The target is UDP-glycosyltransferase 71A15-like, from Prunus.

Target sequence: MRRLVFIPGPGIGHLLSTVEIAKQLAARDHQLFITFLIMKLPFDQLFTNTDASISRRINFINLPEAHVDTQNTGPSSFFKTFVENHKTHVRAAVSESSIQSESNQARLAGLVVDMFCTTMIDVADEFGVPSYVFFTSNAGVSRSCSTSKRFETSMARTRLS

Starting binder sequence: DEGEEYYYILAIFRHGDDVVRIYARYVETEDGIVITAYYDEDGNELSLSEVLDKYLEFLREHN

Folding the sequences together gives this model.
């Protein structure tokens, strides 16, 4: 049995989009367990799963709050710092999941991180497990990348035409 | 509005030096982005099911 730890981007929209991916993975592999580590935005309520269609092999953990020092953090850096400041909590939660695998529970098999949470790749590396970066429905592609369809066509044209 | 087709990296699977990229083709519409296809690094078109299989395959190969 294997456990994936999912770290969705902060906010309910990112969480729900990532849950749909997790449901499909769990449906395809019955030995797969999935644990979500949720970073709560300020003023948001704690997440509680009320969707009965979600597999019992998928569980959700609200991480402890992480402080952002607004005196030293500009508005443009807030989310990066917010995510970074959760890393200690992520590391602790992942360590606890690895211990559980020794009791014939699921073994840690990787971290799945949102594109806004790539600092958490460091945690995957510390535990010697794969990391999976997912770019949800809103691609991390800039507007210049959107106008650069010829670049992607050049790489893809070798294989797609 | 016809929408123009664009490509972006949908997912990156990584462990050590092993890296797998999955691409999505999309169009921009007035209502947002619509994904029209998935591809591997060799340009082979993938269904969503095949993308999930590649994910699970990578997971099994590195555990």

All structures and binding effects described here were computed, and experiments would be needed to confirm them.

The first design carried D42N, in a binder loop that had no lasting contact with the target. No effect on affinity was predicted. The asparagine also made no stable contact, so the charge probably mattered little, and the starting design was kept.

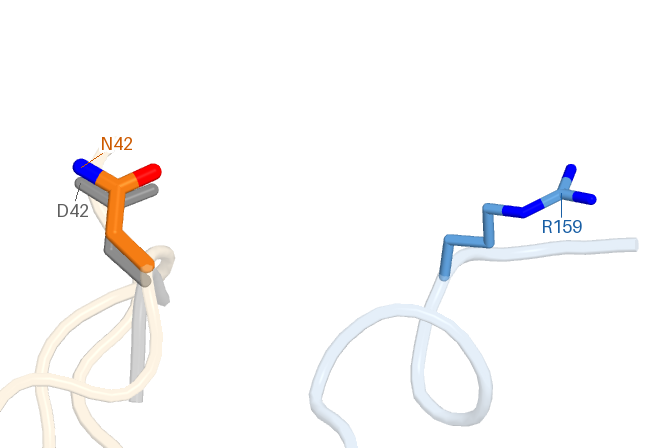
D42N near target R159, with the old side chain in gray, the new one in orange and the target in blue. Each close-up shows one of several predicted models, with close polar atoms joined by dashes; the description keeps to bonds found in a majority of the models.

L59W replaced a leucine in the binder's helix that packed against target R2, L4 and A109 and hydrogen-bonded through its backbone to target Y132. With L59W, the binder was expected to bind less tightly. It could not be placed reliably on the target, perhaps because the rigid indole was too large for this site.

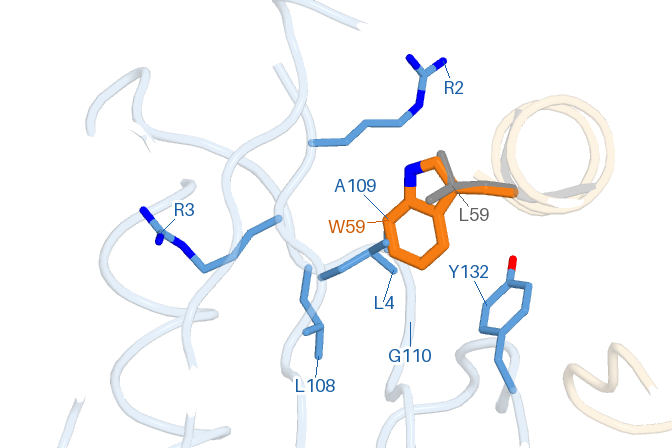
L59W, overlaid on the earlier design's pose, with target residues including R2, L4, A109 and Y132.

L52E/L59F changed the same leucine along with binder L52, which lay against target Q24, L25 and R28. In the modelling, the pair appeared to compromise binding, and the binder's position became uncertain. A charge against target L25 or another aromatic ring at position 59 could have been responsible.

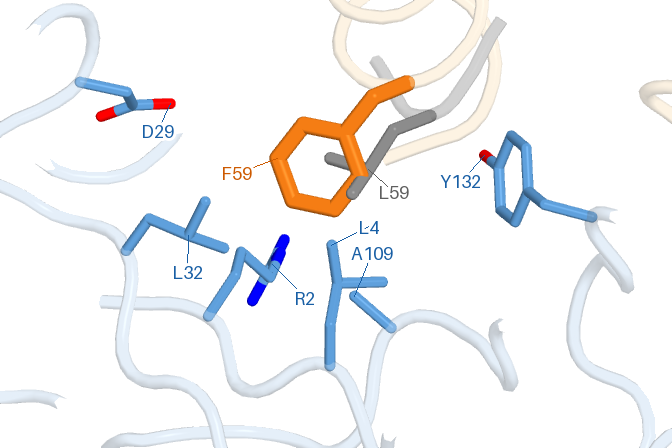
L59F with target R2, L4, D29, L32, A109 and Y132.

Y26T replaced a tyrosine on the binder's second strand that only grazed target V141. The mutant's predicted binding was preserved. The binder shifted and the threonine found no steady partner, suggesting that the ring had contributed little. The substitution was not kept.

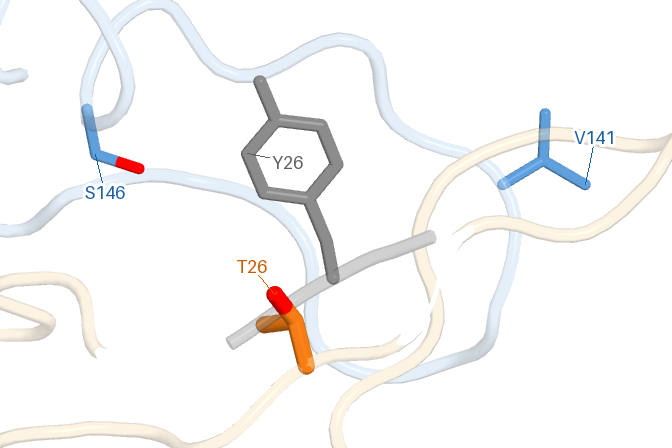
Y26T with target V141 and S146.

L10E/H15L altered the binder's first strand, where L10 paired backbone to backbone with target F135, and H15 hydrogen-bonded to the backbone of target G128 and rested on P130. The predicted effect on affinity was negligible. Those hydrogen bonds were lost, as was packing between binder A11 and target F134. However, L15 still covered P130, and in the shifted pose binder I9 reached target M115, which may have compensated. The starting design remained in place.

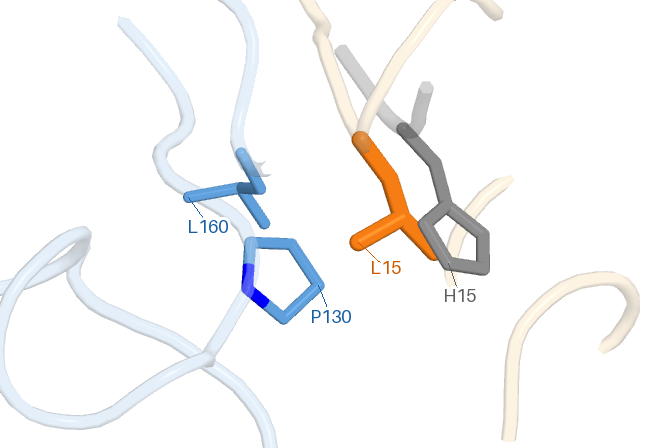
H15L with target P130 and L160, the old binder overlaid on the new pose.

L59M returned to the leucine lying among target R2, L4 and A109. With L59M, the binder was expected to bind more tightly, and this became the best design so far. The pose adjusted, and methionine kept the leucine's contacts while also reaching target L32. A flexible, unbranched chain probably fitted a recess that aromatic rings could not.

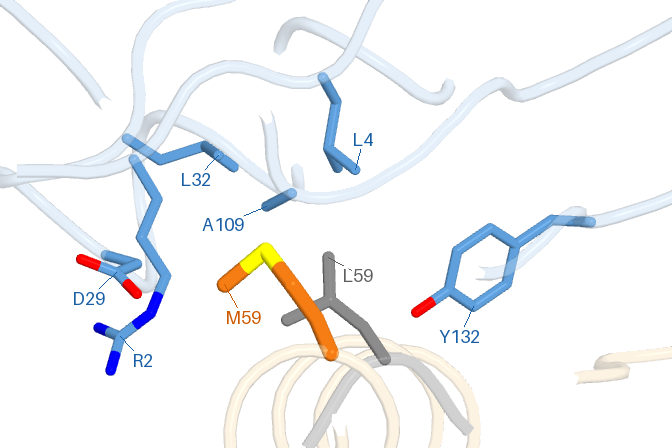
L59M with target R2, L4, D29, L32, A109 and Y132.

Y26D/E28D changed second-strand residues that had no stable target contact in that design. The pair appeared neutral in the calculations and was set aside. Both aspartates formed salt bridges with target R143, while the binder moved, gaining packing elsewhere but losing that of its Y8 on target F135. Exposed salt bridges often barely repay the cost of displacing water, which may have applied here.

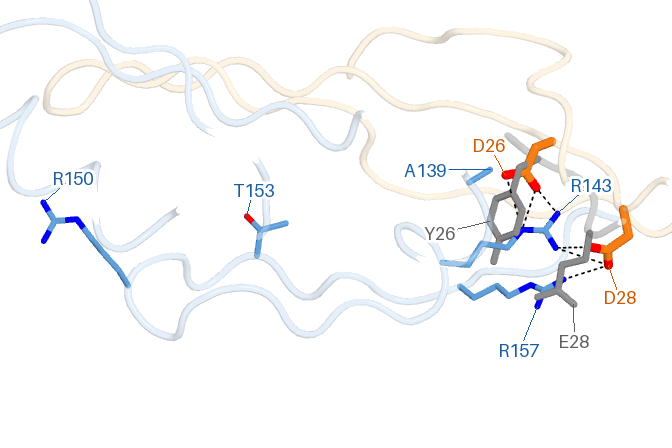
Y26D/E28D with target A139, R143, R150, T153 and R157.

R14M/G32I replaced a loop glycine with no steady contact and a first-strand arginine. Binder R14 formed a salt bridge with target D125 and engaged target S131 through both backbone and side chain. The mutant's predicted binding was greatly diminished, and no reliable placement emerged. Losing the salt bridge was a plausible cause, although isoleucine might also have strained a loop that needed glycine's flexibility.

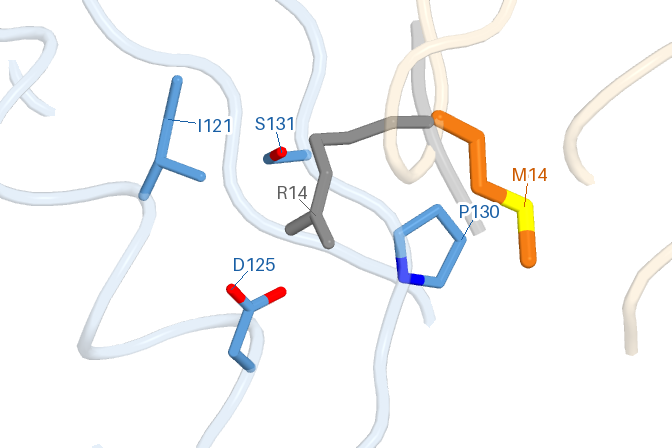
R14M with target I121, D125, P130 and S131.

I12T/L52E changed binder I12, which paired with the backbone of target V133 and packed on F135, and binder L52, which lay across target Q24, L25 and R28. The computed effect on affinity was strongly detrimental, leaving the binding mode unresolved. Both substitutions put polar groups on largely nonpolar contacts. L52E had now appeared in two weaker designs, though never alone.

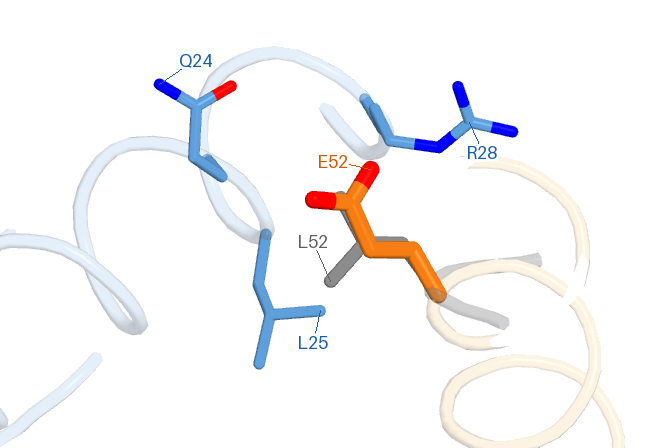
L52E with target Q24, L25 and R28.

R14E/R25N reversed the charge facing target D125 and replaced a second-strand arginine that only brushed target L160. With this pair, the binder was expected to bind far less tightly. It had no dependable pose. Repulsion between binder E14 and target D125 was a likely reason, although R25N could have contributed.

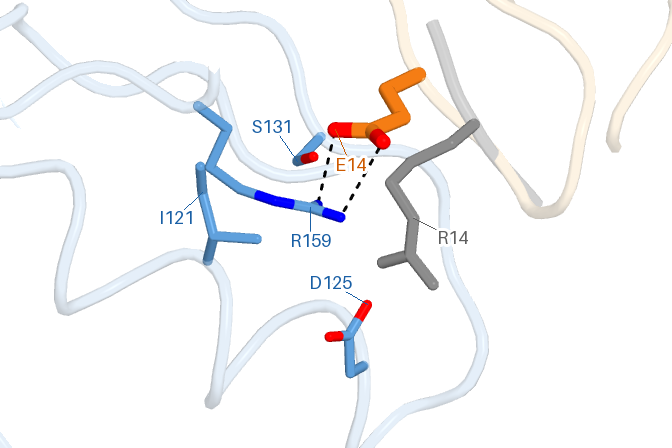
R14E with target I121, D125, S131 and R159.

L10A/I12V shortened first-strand residues whose backbones paired with target F135 and V133, respectively; I12 also packed on F135. In the modelling, the pair appeared to boost binding and was carried forward with L59M. Both backbone pairings survived. As the pose shifted, binder I35 met target S137, and binder R60 no longer sat close to the like-charged target R2. Smaller nonpolar side chains may have let the strand settle better, but their separate effects were unknown.

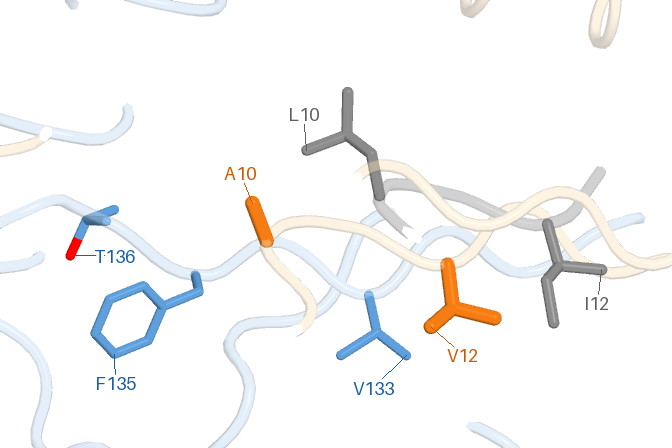
L10A/I12V with target V133, F135 and T136.

E28K reversed the charge of a binder residue that now lightly touched target R143. The mutant's predicted binding was preserved, and the previous design was retained. Lysine made no lasting contact, and the shifted binder traded packing of its I35 on target S137 for that of its V51 on target F134. Charge at position 28 seemed unimportant.

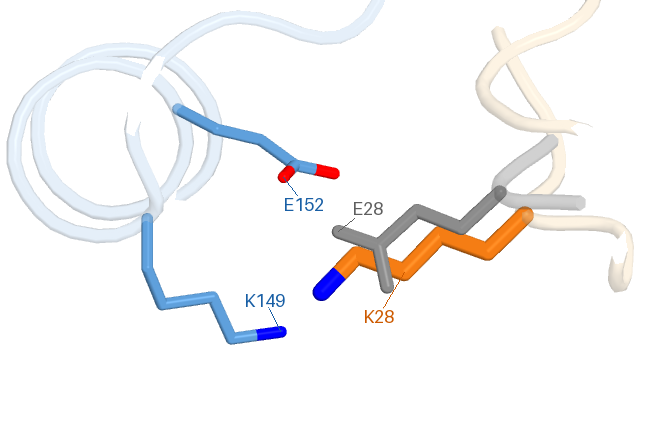
E28K with target K149 and E152, the old binder overlaid on the new pose.

E28V/S49L changed that glutamate together with binder S49, a helix residue hydrogen-bonded to target R28. The predicted effect on affinity was detrimental. Valine found no steady partner, leucine merely packed against R28, and the binder moved, losing its I35 contact with target S137. Since position 28 had tolerated other changes, the lost hydrogen bond was the likelier cause.

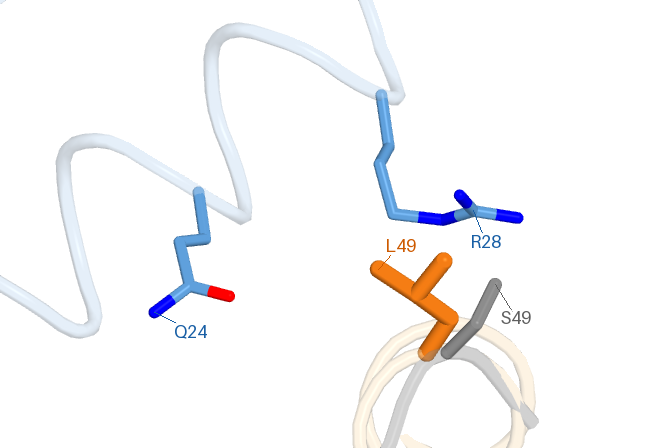
S49L with target Q24 and R28, the old binder overlaid on the new pose.

R14L/R60Q replaced the binder arginines that formed salt bridges with target D125 and D29, respectively. With both changed, the binder was expected to bind less tightly. L14 kept the backbone pairing with target S131 and packed against it, while Q60 only skimmed target R2 and D29. The missing salt bridges probably explained the decline. Every design lacking R14 had fared worse, though each carried a second substitution.

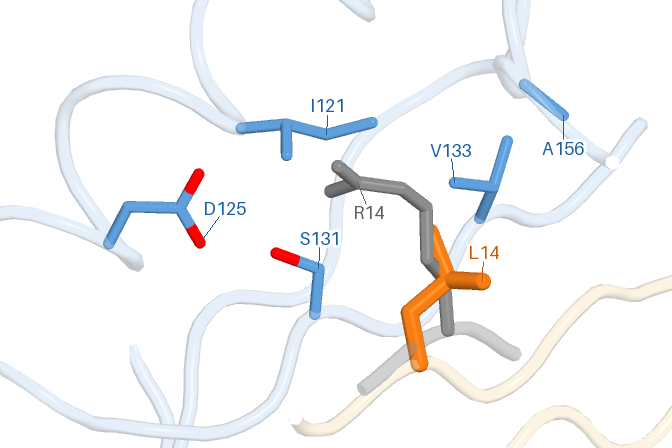
R14L with target I121, D125, S131, V133 and A156.

Y8D/F13A removed aromatic rings from the binder's first strand, where Y8 packed on target F135 and V141, and F13 on target Y132. In the calculations, the pair appeared to boost binding, giving a new best design so far. D8 lay against target R157, and A13 still touched Y132. The pose shifted, drawing binder Y55 away from target L4 and L25 and letting binder I33 form backbone hydrogen bonds with target N138 and A139. Reduced bulk may have allowed this extra pairing.

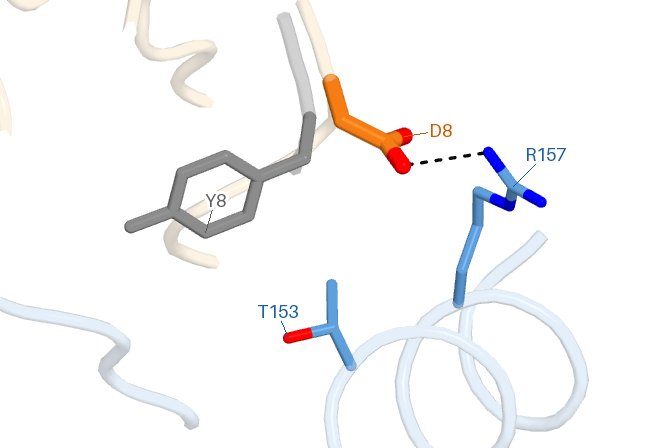
Y8D with target T153 and R157, the old binder overlaid on the new pose.

Y55L replaced a helix tyrosine that now packed on target Y132 and F134 and hydrogen-bonded to the backbone of target V133. The mutant's predicted binding was enhanced, and the substitution was kept. Leucine retained only the packing on F134, so the contacts did not explain the gain. Its greater preference for helices may have helped.

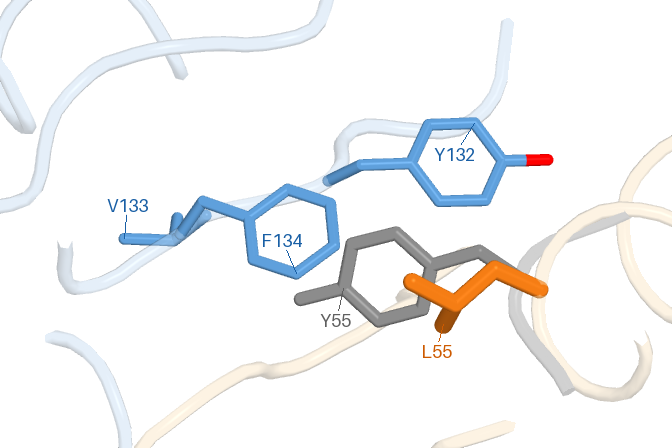
Y55L with target Y132, V133 and F134.

V34E/L46I changed residues in the binder's third strand and a loop, neither in steady contact with the target. The predicted effect on affinity was beneficial, and both were adopted. Neither new residue made a stable contact. Binder L56 gained packing on target R28, while binder D8 lost target R157 and binder I33 lost its packing on target F135. The benefit was presumably indirect.

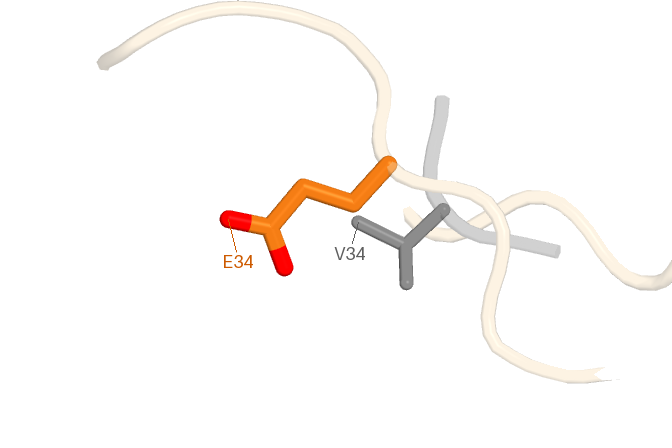
V34E, with no target residue near enough to be drawn.

The best design overall thus carried Y8D/L10A/I12V/F13A/V34E/L46I/Y55L/L59M. It had a confidently modelled interface and was predicted to bind far better than the starting design.

Final binder sequence: DEGEEYYDIAAVARHGDDVVRIYARYVETEDGIEITAYYDEDGNEISLSEVLDKLLEFMREHN

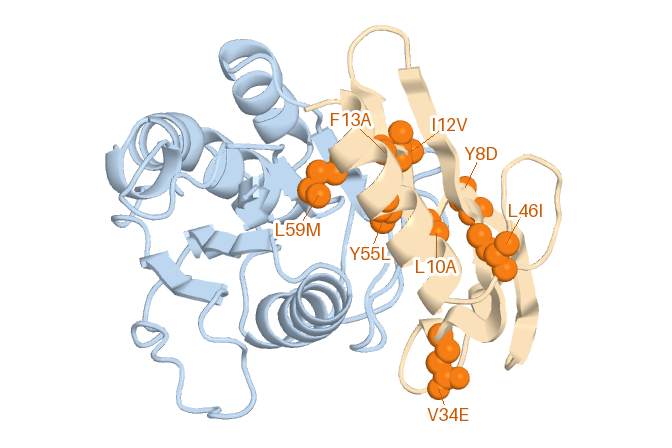
The final complex, with the target in pale blue, the binder in pale orange and the substituted side chains as orange spheres.

Against this target, the predictions favored a binder strand pairing through positions 10, 12 and 14 with the backbone of target F135, V133 and S131. Compact nonpolar side chains suited positions 10, 12 and 13, and arginine suited position 14, opposite target D125. On the binder's helix, they favored leucine at 52 against target L25, leucine at 55 against target F134, and flexible methionine at 59 beside target L4, L32 and A109. Polar partners bordered this patch, with binder S49 and D53 meeting target R28 and binder R60 meeting target D29.

The predictions argued against aromatic bulk at binder position 59 and, on evidence from paired substitutions only, against losing R14, placing polar groups at 12 or 52, or giving up the polar contacts at 49 and 60. The changes tried at 26, 28 and 42 offered no predicted gain, even when they added salt bridges.